Side-chain swaps in a minibinder for 7,8-dihydroneopterin aldolase

The target, 7,8-dihydroneopterin aldolase from Actinomycetota, had this sequence: MSGVADRIALTGLRARGFHGVFPEERRDGQDFVTDVVVHLDVAPAAATDDLSLTVNYAEVAGAVLEVVTGEPVDLIETVAERIARSVLDSQPVAAAVDVTVHKPGAPIEADFADVAVTVSRSRP

The starting design, a minibinder of 64 residues, had this sequence: GIKRYKIDIIQVNKDGEEEKAMTGYAADLDHAFDLIAIFISVTKQKNYKDPDISVYAEIEEVED

Backbone model:
């Protein structure tokens, strides 16, 4: 066990962004779908009913939105990495975070539903 | 270059001090208005403890 067993998930945050290497991606944009799982011990917040001892999901949603709708990068690995870093920096209760970025409209003429990357990051 | 809309959400505290709360890019005005609605909602939720915070949006056409 990594020392914490609980998690809080924000699933399916959809936003349009311009990330990608292809000109049409940079020009037109596409939907990205982000899942964030924050690993923490929820017991202190639950014992005291104290909002400051748990994840602020509005701040997490804001972090995702700013990266996804922000300055374009080439790789969804970079998008996921930046989201993970932003969550850890803004959520002191988080021991670790898993960020999955889906690219369901990737401009690849192949028979699959989705391309996604997951990064897992913890505090140094 | 590529033409886009830059969205900035500005929050204003009770003392009139302004701070850029969120920034994003949109492909067209419909996308821009959708972003504004989401960003304002997120900004107000982030500031749930301070009901005196007001927010407004700026839209700027930019070229990249």
């Amino acid at each position: 066990m990594s020392g914490v067993a609980d998690r809080i998930a924000l699933t399916g945050l959809r936003a349009r962004g311009f990330h990608g290497v292809f000109p049409e991606e940079r020009r037109d944009g596409q939907d990205f779908v982000t899942d964030v799982v924050v690993h923490l011990d929820v017991a202190p917040a639950a014992a005291t009913d104290d909002l400051s001892l748990t994840v602020n999901y509005a701040e997490v949603a804001g972090a995702v939105l700013e990266v996804v709708t922000g300055e374009p990068v080439d790789l969804i690995e970079t998008v996921a990495e930046r989201i993970a870093r932003s969550v850890l920096d803004s959520q002191p209760v988080a021991a670790a975070v898993d960020v999955t970025v889906h690219k369901p409209g990737a401009p690849i003429e192949a028979d699959f539903a989705d391309v996604a990357v997951t990064v897992s990051r913890s505090r140094p | 270059g590529i033409k886009r809309y830059k969205i900035d959400i500005i929050q204003v505290n009770k003392d009139g001090e302004e701070e850029k709360a969120m920034t994003g890019y949109a492909a067209d005005l419909d996308h821009a208005f959708d972003l504004i609605a989401i960003f304002i909602s997120v900004t107000k939720q982030k500031n749930y403890k301070d009901p005196d915070i007001s927010v407004y949006a700026e839209i700027e056409e930019v070229e990249d």

The site centred on a target helix bearing A58, E59, G62, L65, E66 and T69, and continued into the loop at G70 and E71. Target R16, F18, R26 and R27 lay to one side, and L51 lay at another edge. The binder met the helix with its second strand (M22, T23, Y25) and its first helix (L35, I38, F39, K46). Binder I2, R4, A27 and H31 covered the patch around target F18, while binder Y48 rested against target L51.

The structures and outcomes below are predictions from a structural model, plausible but unverified by measurement. Every swap was made in the binder, and each mutant was built on and compared with the running best, initially the starting design.

Mutant 1. With A26->V and Q45->Y installed, the binder was predicted to prove far inferior. Binder A26, in the second strand, had only grazed target F18, and binder Q45, in the first helix, had only grazed target A58. The mutant could not be placed reliably on the target, so there were no new contacts to examine. Both swaps added bulk and might have caused crowding, but their effects could not be separated. Neither was kept.

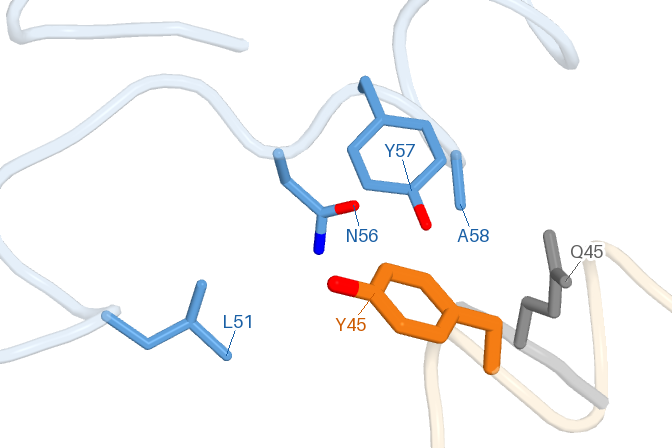
The Q45->Y swap near target L51, N56, Y57 and A58, with the old side chain in gray, the new one in orange and target residues in blue. Each close-up shows one of several predicted models, with close polar atoms joined by dashes; the description keeps to bonds found in a majority of the models.

Mutant 2. With K20->R in place, the binder outperformed the running best in the prediction. The lysine, in the second strand, had made no consistent contact with the target, whereas the arginine formed a salt bridge with target E66. Both residues are positive, so the gain probably came from geometry: arginine reaches slightly farther, and its flat guanidinium group can offer a carboxylate two hydrogen bonds at once. This mutant became the running best.

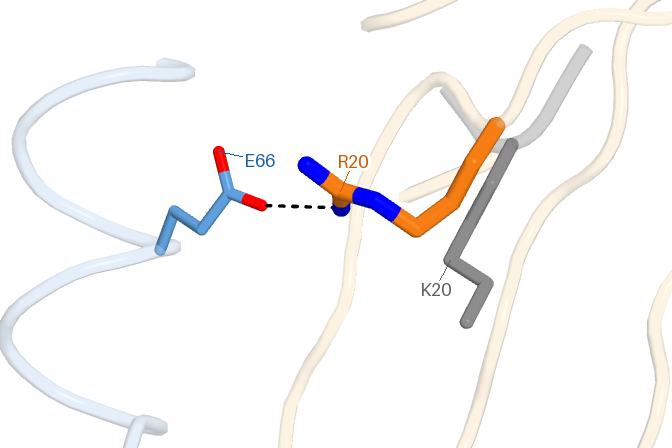
The K20->R swap beside target E66.

Mutant 3. Where T23->S and K46->A were made, the binder's predicted affinity climbed. Serine at strand position 23 kept the backbone hydrogen bond that threonine had made to target E66. Alanine at helix position 46 still lay against target A58 and E59, as lysine had, and added a backbone hydrogen bond to target N56. Elsewhere, binder Y25 gained contact with target F18. Smaller side chains may have let the binder settle closer, although this comparison could not divide the credit. Both swaps were carried forward.

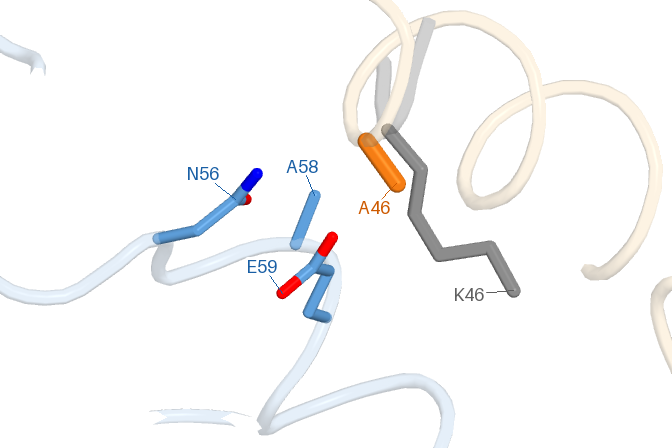
The K46->A swap with target N56, A58 and E59.

Mutant 4. For the binder in complex with the target, the combination of R4->Y, H31->D and F39->L was predicted to be a strongly affinity-reducing change. Binder R4, in the first strand, had touched target F18 and hydrogen-bonded to the backbone of target R26. In the binder helix, H31 had rested on target R16, and F39 had covered target L65 and T69. No dependable binding arrangement emerged for the mutant. Three established contact residues had been altered together, so the loss could not be assigned to any one, and all three swaps were dropped.

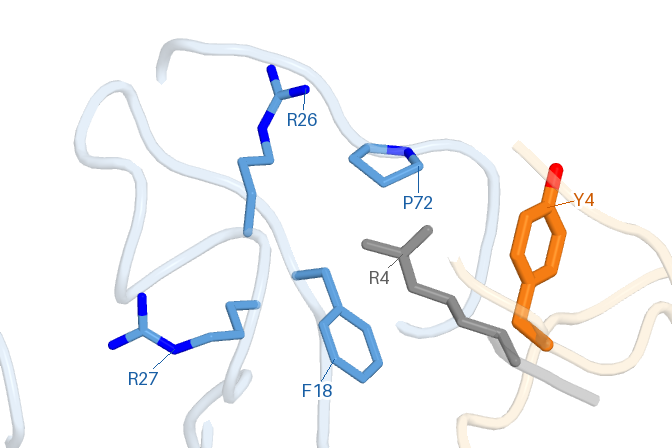
The R4->Y swap among target F18, R26, R27 and P72.

Mutant 5. Relative to the running best, I38->T, V42->I and Q45->H weakened the modelled association with the target. All three lay in the binder helix. Position 38 still only brushed target L65, and position 45 only brushed target A58. Isoleucine at 42 made fuller contact than valine had, meeting target A61, G62 and L65. However, binder M22 lost contact with target L65, F39 with target T69, and A46 with target E59. The local gain may have come at the expense of the surrounding fit. The swaps were discarded.

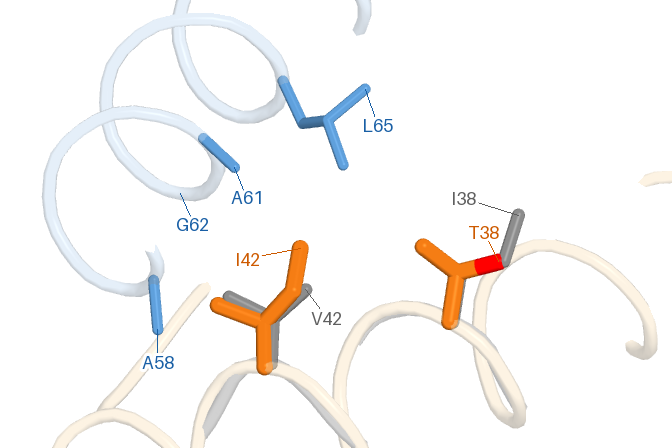
The V42->I and I38->T swaps facing target A58, A61, G62 and L65.

Mutant 6. Judged against the running best, Y25->N conferred diminished predicted binding. The tyrosine, in the second strand, had lain against target F18, G70 and E71 and hydrogen-bonded to E71. Asparagine preserved the main-chain hydrogen bond with target T69 and made hydrogen bonds to the backbone of target T69 and G70, but lost the ring's contacts. Binder I2 also lost touch with target R26. The new polar bonds apparently could not replace a broad aromatic surface tipped with a hydroxyl, and tyrosine was retained.

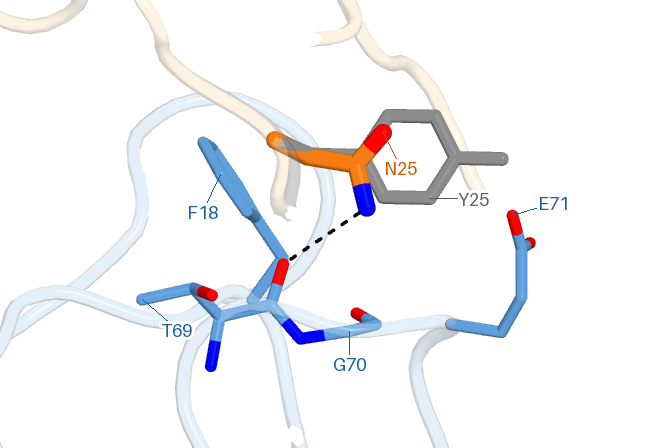
The Y25->N swap with target F18, T69, G70 and E71.

Mutant 7. With I2->M installed, the model indicated an inferior binder. Isoleucine, in the first strand, had touched both target R26 and R27, while methionine touched only R27. Besides that lost contact, the preference of branched isoleucine for strands and the greater flexibility of methionine might have contributed. Isoleucine stayed.

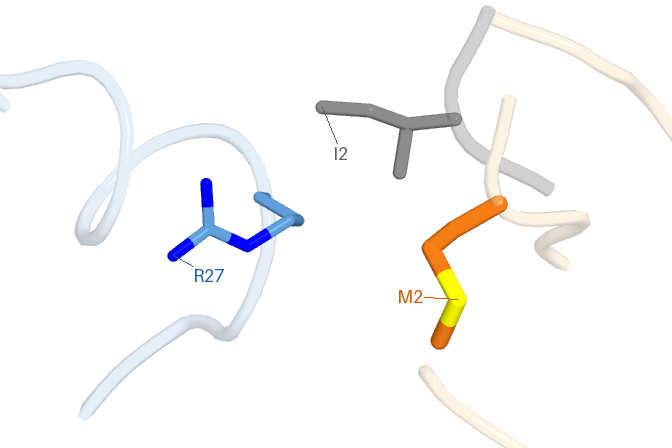
The I2->M swap near target R27, with the old binder laid onto the new pose.

Mutant 8. With A26->I in place, the binder was predicted to underperform the running best by a wide margin. Alanine had made only marginal contact with target F18, and the isoleucine mutant found no convincing position on the target. This time the effect belonged to position 26 alone. Taken with the valine in mutant 1, it suggested that there was little room for a branched side chain, either at the interface or within the binder's own fold. Alanine was kept.

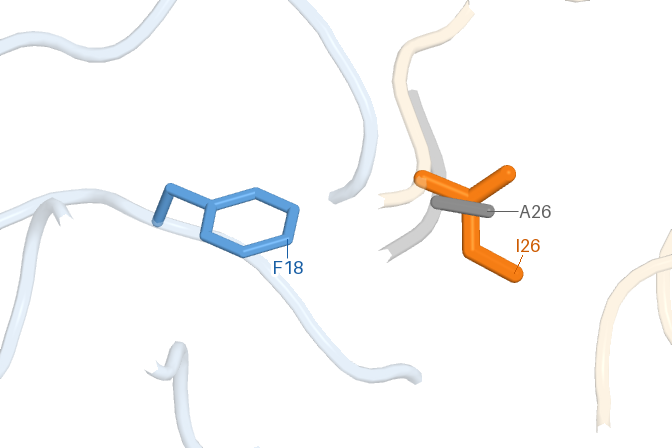
The A26->I swap near target F18, with the mutant laid onto the earlier design's pose.

Mutant 9. Where S23->T, A27->R and I38->L were made, computed affinity slipped. Position 23 kept its backbone hydrogen bond to target E66, and leucine at 38 made firmer contact with target L65. Arginine at binder loop position 27 retained alanine's contact with target F18 and reached target R16, bringing two positive charges close together. Binder K49 gained contact with target S52, but binder R4 lost its bond to the target R26 backbone and binder Y25 left target F18. Charge repulsion was one plausible contributor among several. The mutant was set aside.

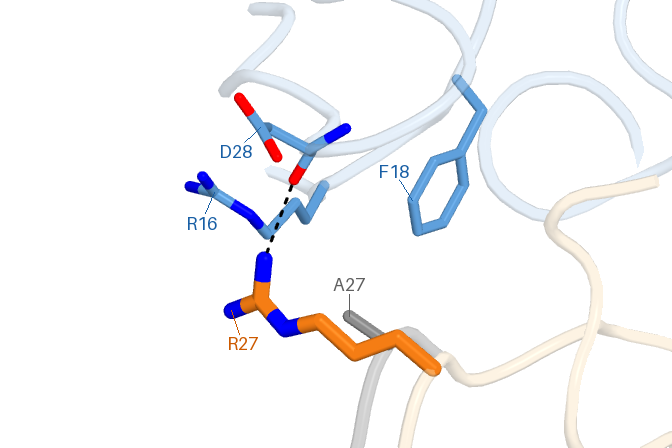
The A27->R swap with target R16, F18 and D28.

Mutant 10. In the modelled complex, S23->T, A27->F and H31->E together amounted to a large affinity-reducing change. The backbone bond from position 23 to target E66 persisted, and phenylalanine at 27 touched target F18 as alanine had. Glutamate at 31, despite its complementary charge, scarcely reached target R16, on which histidine had rested. Binder I2 and R4 both lost their contacts with target R26, and binder Y25 lost target F18. This edge of the interface seemed to have loosened, though no single swap could be blamed. None was kept.

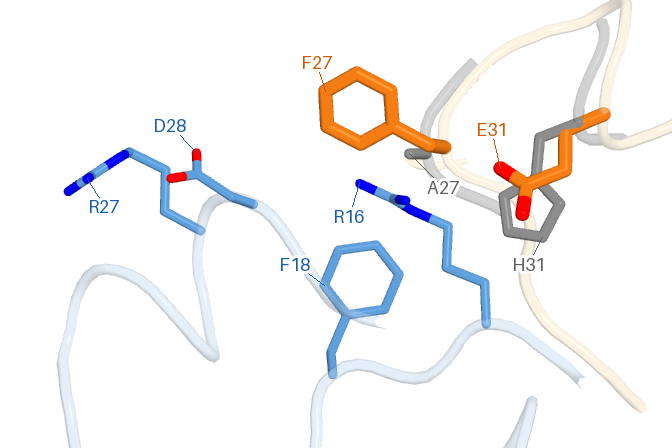
The A27->F and H31->E swaps with target R16, F18, R27 and D28.

Mutant 11. Relative to the running best, M22->L, I38->L and S54->T strengthened the predicted association. Methionine at strand position 22 had touched target G62 and L65, whereas leucine touched G62 and E66. Leucine at 38 turned a glancing contact with target L65 into a full one. Position 54, in the third strand, had no lasting target contact with either residue, and binder I2 lost target R26. The two leucines may have fitted the target helix better, but I38->L had also appeared in mutant 9, and none of these swaps was tested alone. All three entered the running best.

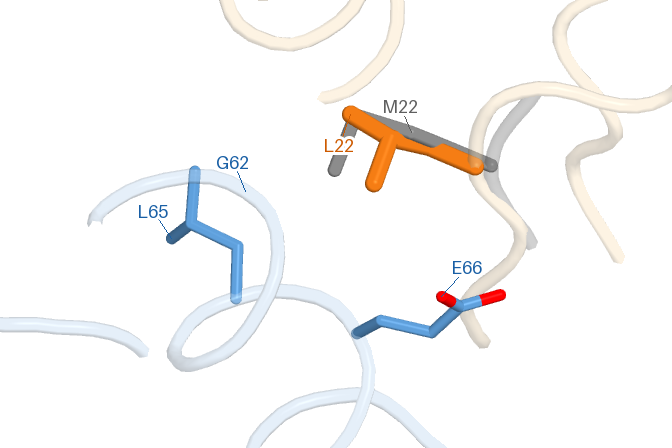
The M22->L swap against target G62, L65 and E66.

Mutant 12. Judged against the running best, L22->F conferred greatly diminished binding in the model. Phenylalanine touched the same target residues as leucine, G62 and E66, but binder S23 lost its backbone hydrogen bond to target E66 and binder F39 lost contact with target T69. Glycine leaves a shallow hollow on a helix surface. This one had accommodated methionine and leucine, but a rigid ring probably propped the partners apart. Leucine remained.

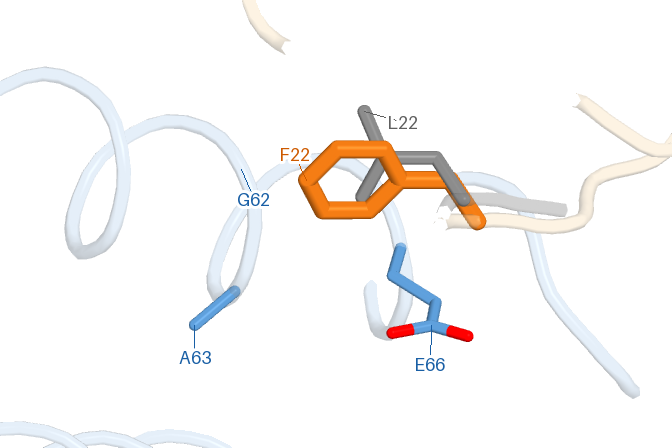
The L22->F swap with target G62, A63 and E66.

Mutant 13. With L35->F installed, the binder was expected to prove markedly inferior. Leucine, in the binder helix, had sat against target T69, and the phenylalanine mutant yielded no trustworthy model of the complex. Both residues are hydrophobic, so the likelier difficulty was the size and shape of the ring, although there were no new contacts to confirm this. The swap was rejected.

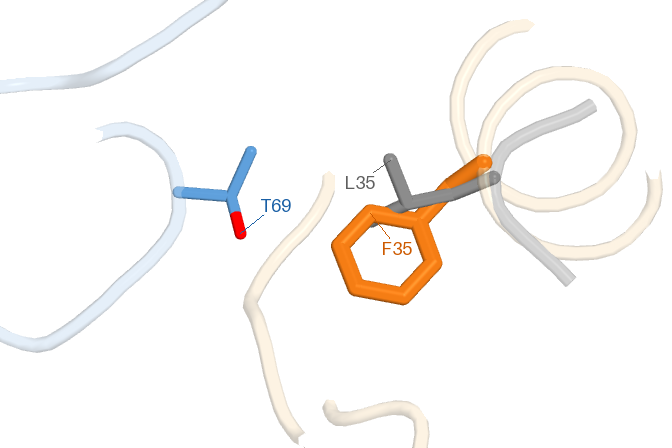
The L35->F swap beside target T69.

Mutant 14. With L38->Y in place, the binder fell short of the running best in predicted binding. Tyrosine lay against target L65 just as leucine had, so the contacts did not explain the decline. A compact aliphatic side chain may simply have suited this nonpolar spot better than a large ring with a hydroxyl. Leucine was retained.

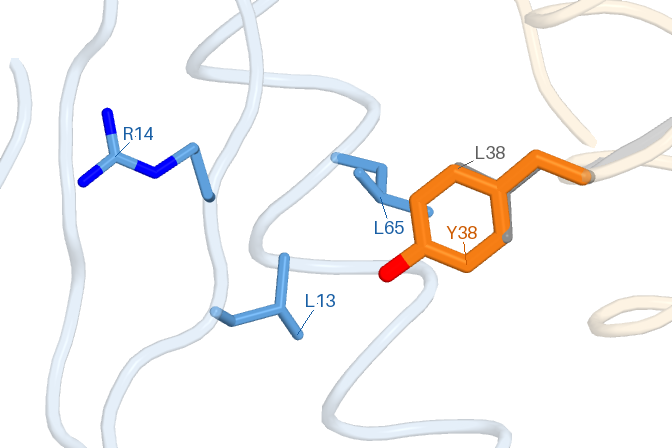
The L38->Y swap with target L13, R14 and L65.

Mutant 15. Where S23->T was made alone, modelled affinity slipped. The backbone hydrogen bond to target E66 was present with either residue, and the contacts revealed no cause. Threonine's extra methyl group may have been awkward beside the target helix. The result suggested that serine had contributed to the gain in mutant 3, and that threonine had contributed to the losses in mutants 9 and 10. Serine stayed.

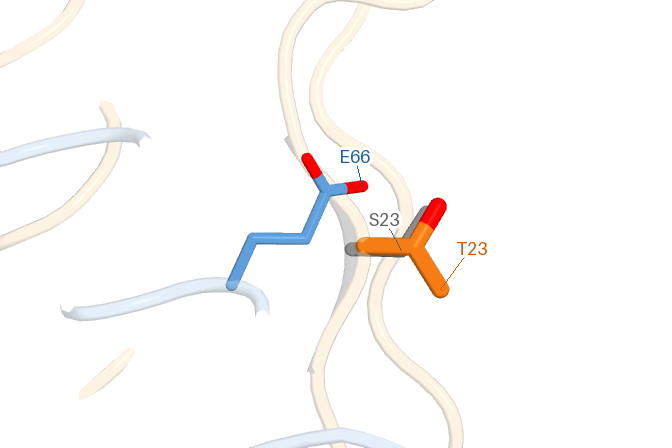
The S23->T swap beside target E66.

Mutant 16. For the bound complex, Y25->M, A26->G and A46->P were together computed to be a severely affinity-reducing change. Binder Y25 had engaged target T69, G70 and E71, A26 had skimmed target F18, and A46 had met target N56, A58 and E59. The mutant adopted no well-defined position on the target. Each swap carried a possible cost: methionine lacks the ring and hydroxyl, glycine makes a strand more flexible, and proline has no backbone NH and tends to disrupt helices. Their shares were unknown, and all were dropped.

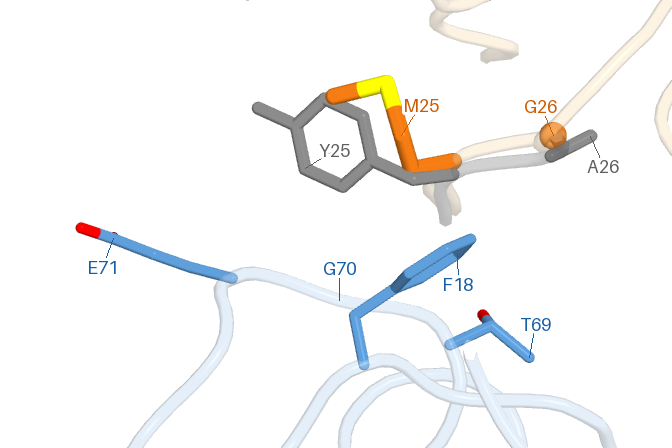
The Y25->M and A26->G swaps with target F18, T69, G70 and E71.

Mutant 17. Relative to the running best, I2->Y and A27->E weakened the computed association. Tyrosine at 2 touched target R26 as well as R27. Glutamate at 27 kept the contact with target F18 and formed a salt bridge with target R16. Against these gains, binder S23 lost its backbone hydrogen bond to target E66, so new contacts at the edge may have shifted the central strand. Mutants carrying either charge at position 27 had now fared worse, though always with other swaps present. Neither swap was adopted.

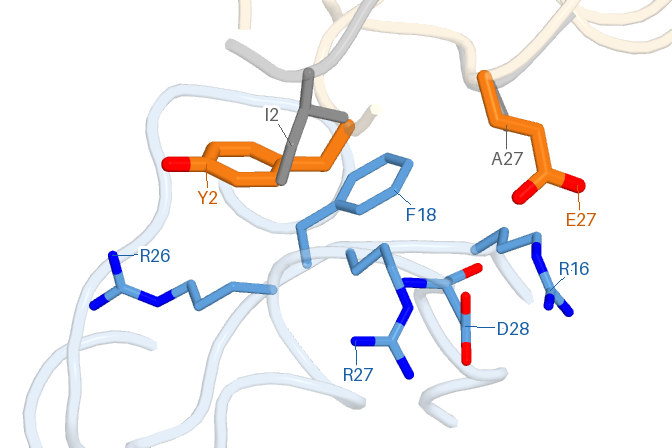
The A27->E and I2->Y swaps with target R16, F18, R26, R27 and D28.

Mutant 18. Judged against the running best, A46->L conferred much poorer predicted binding. Leucine still lay against target A58 and E59, and binder I2 regained target R26, but the backbone hydrogen bond to target N56 disappeared. The original lysine had also lacked that bond, which suggested that a small side chain was needed for the backbone to approach N56. Alanine was kept.

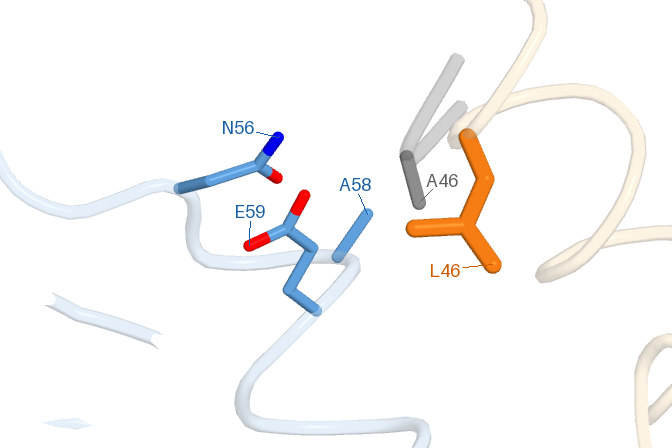
The A46->L swap with target N56, A58 and E59.

The best design overall was mutant 11, which carried K20->R, M22->L, T23->S, I38->L, K46->A and S54->T. It was predicted to bind far better than the starting design, with a confidently modelled interface.

Its sequence was: GIKRYKIDIIQVNKDGEEERALSGYAADLDHAFDLIALFISVTKQANYKDPDITVYAEIEEVED

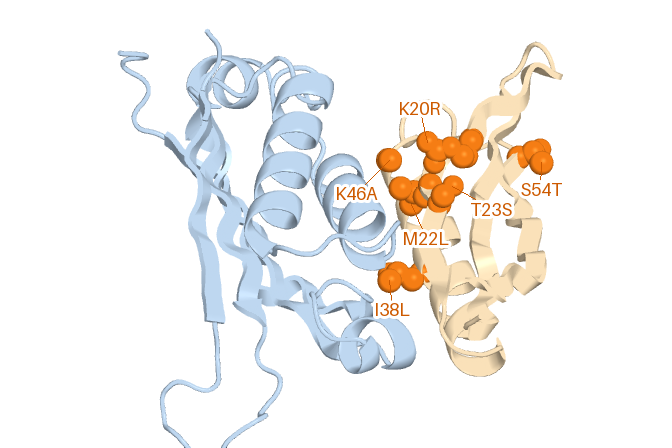
The whole final complex, with the target in pale blue, the binder in pale orange and the side chains that differ from the start as orange spheres.

For this target, the predictions favored a close fit along the helix from A58 to T69. On the binder's second strand, they favored arginine at 20 to pair with target E66, leucine at 22 over target G62, serine at 23 with a backbone bond to target E66, and tyrosine at 25 against target T69, G70 and E71. On the binder helix, they favored leucines at 35 and 38 facing target T69 and L65, and alanine at 46 near target N56. Binder F39 added cover over target L65 and T69. Binder I2, R4, A27 and H31 held the patch formed by target R16, F18, R26 and R27, and binder Y48 met target L51, although of these only I2 was tested alone.

The predictions disfavored aromatic rings at binder positions 22, 35 and 38, branched side chains at 23, 26 and 46, methionine at 2, and the loss of the ring at 25. They also gave no support to enlarging A27. Added contacts tended not to help when existing ones were lost, particularly the backbone hydrogen bonds with target E66 and N56.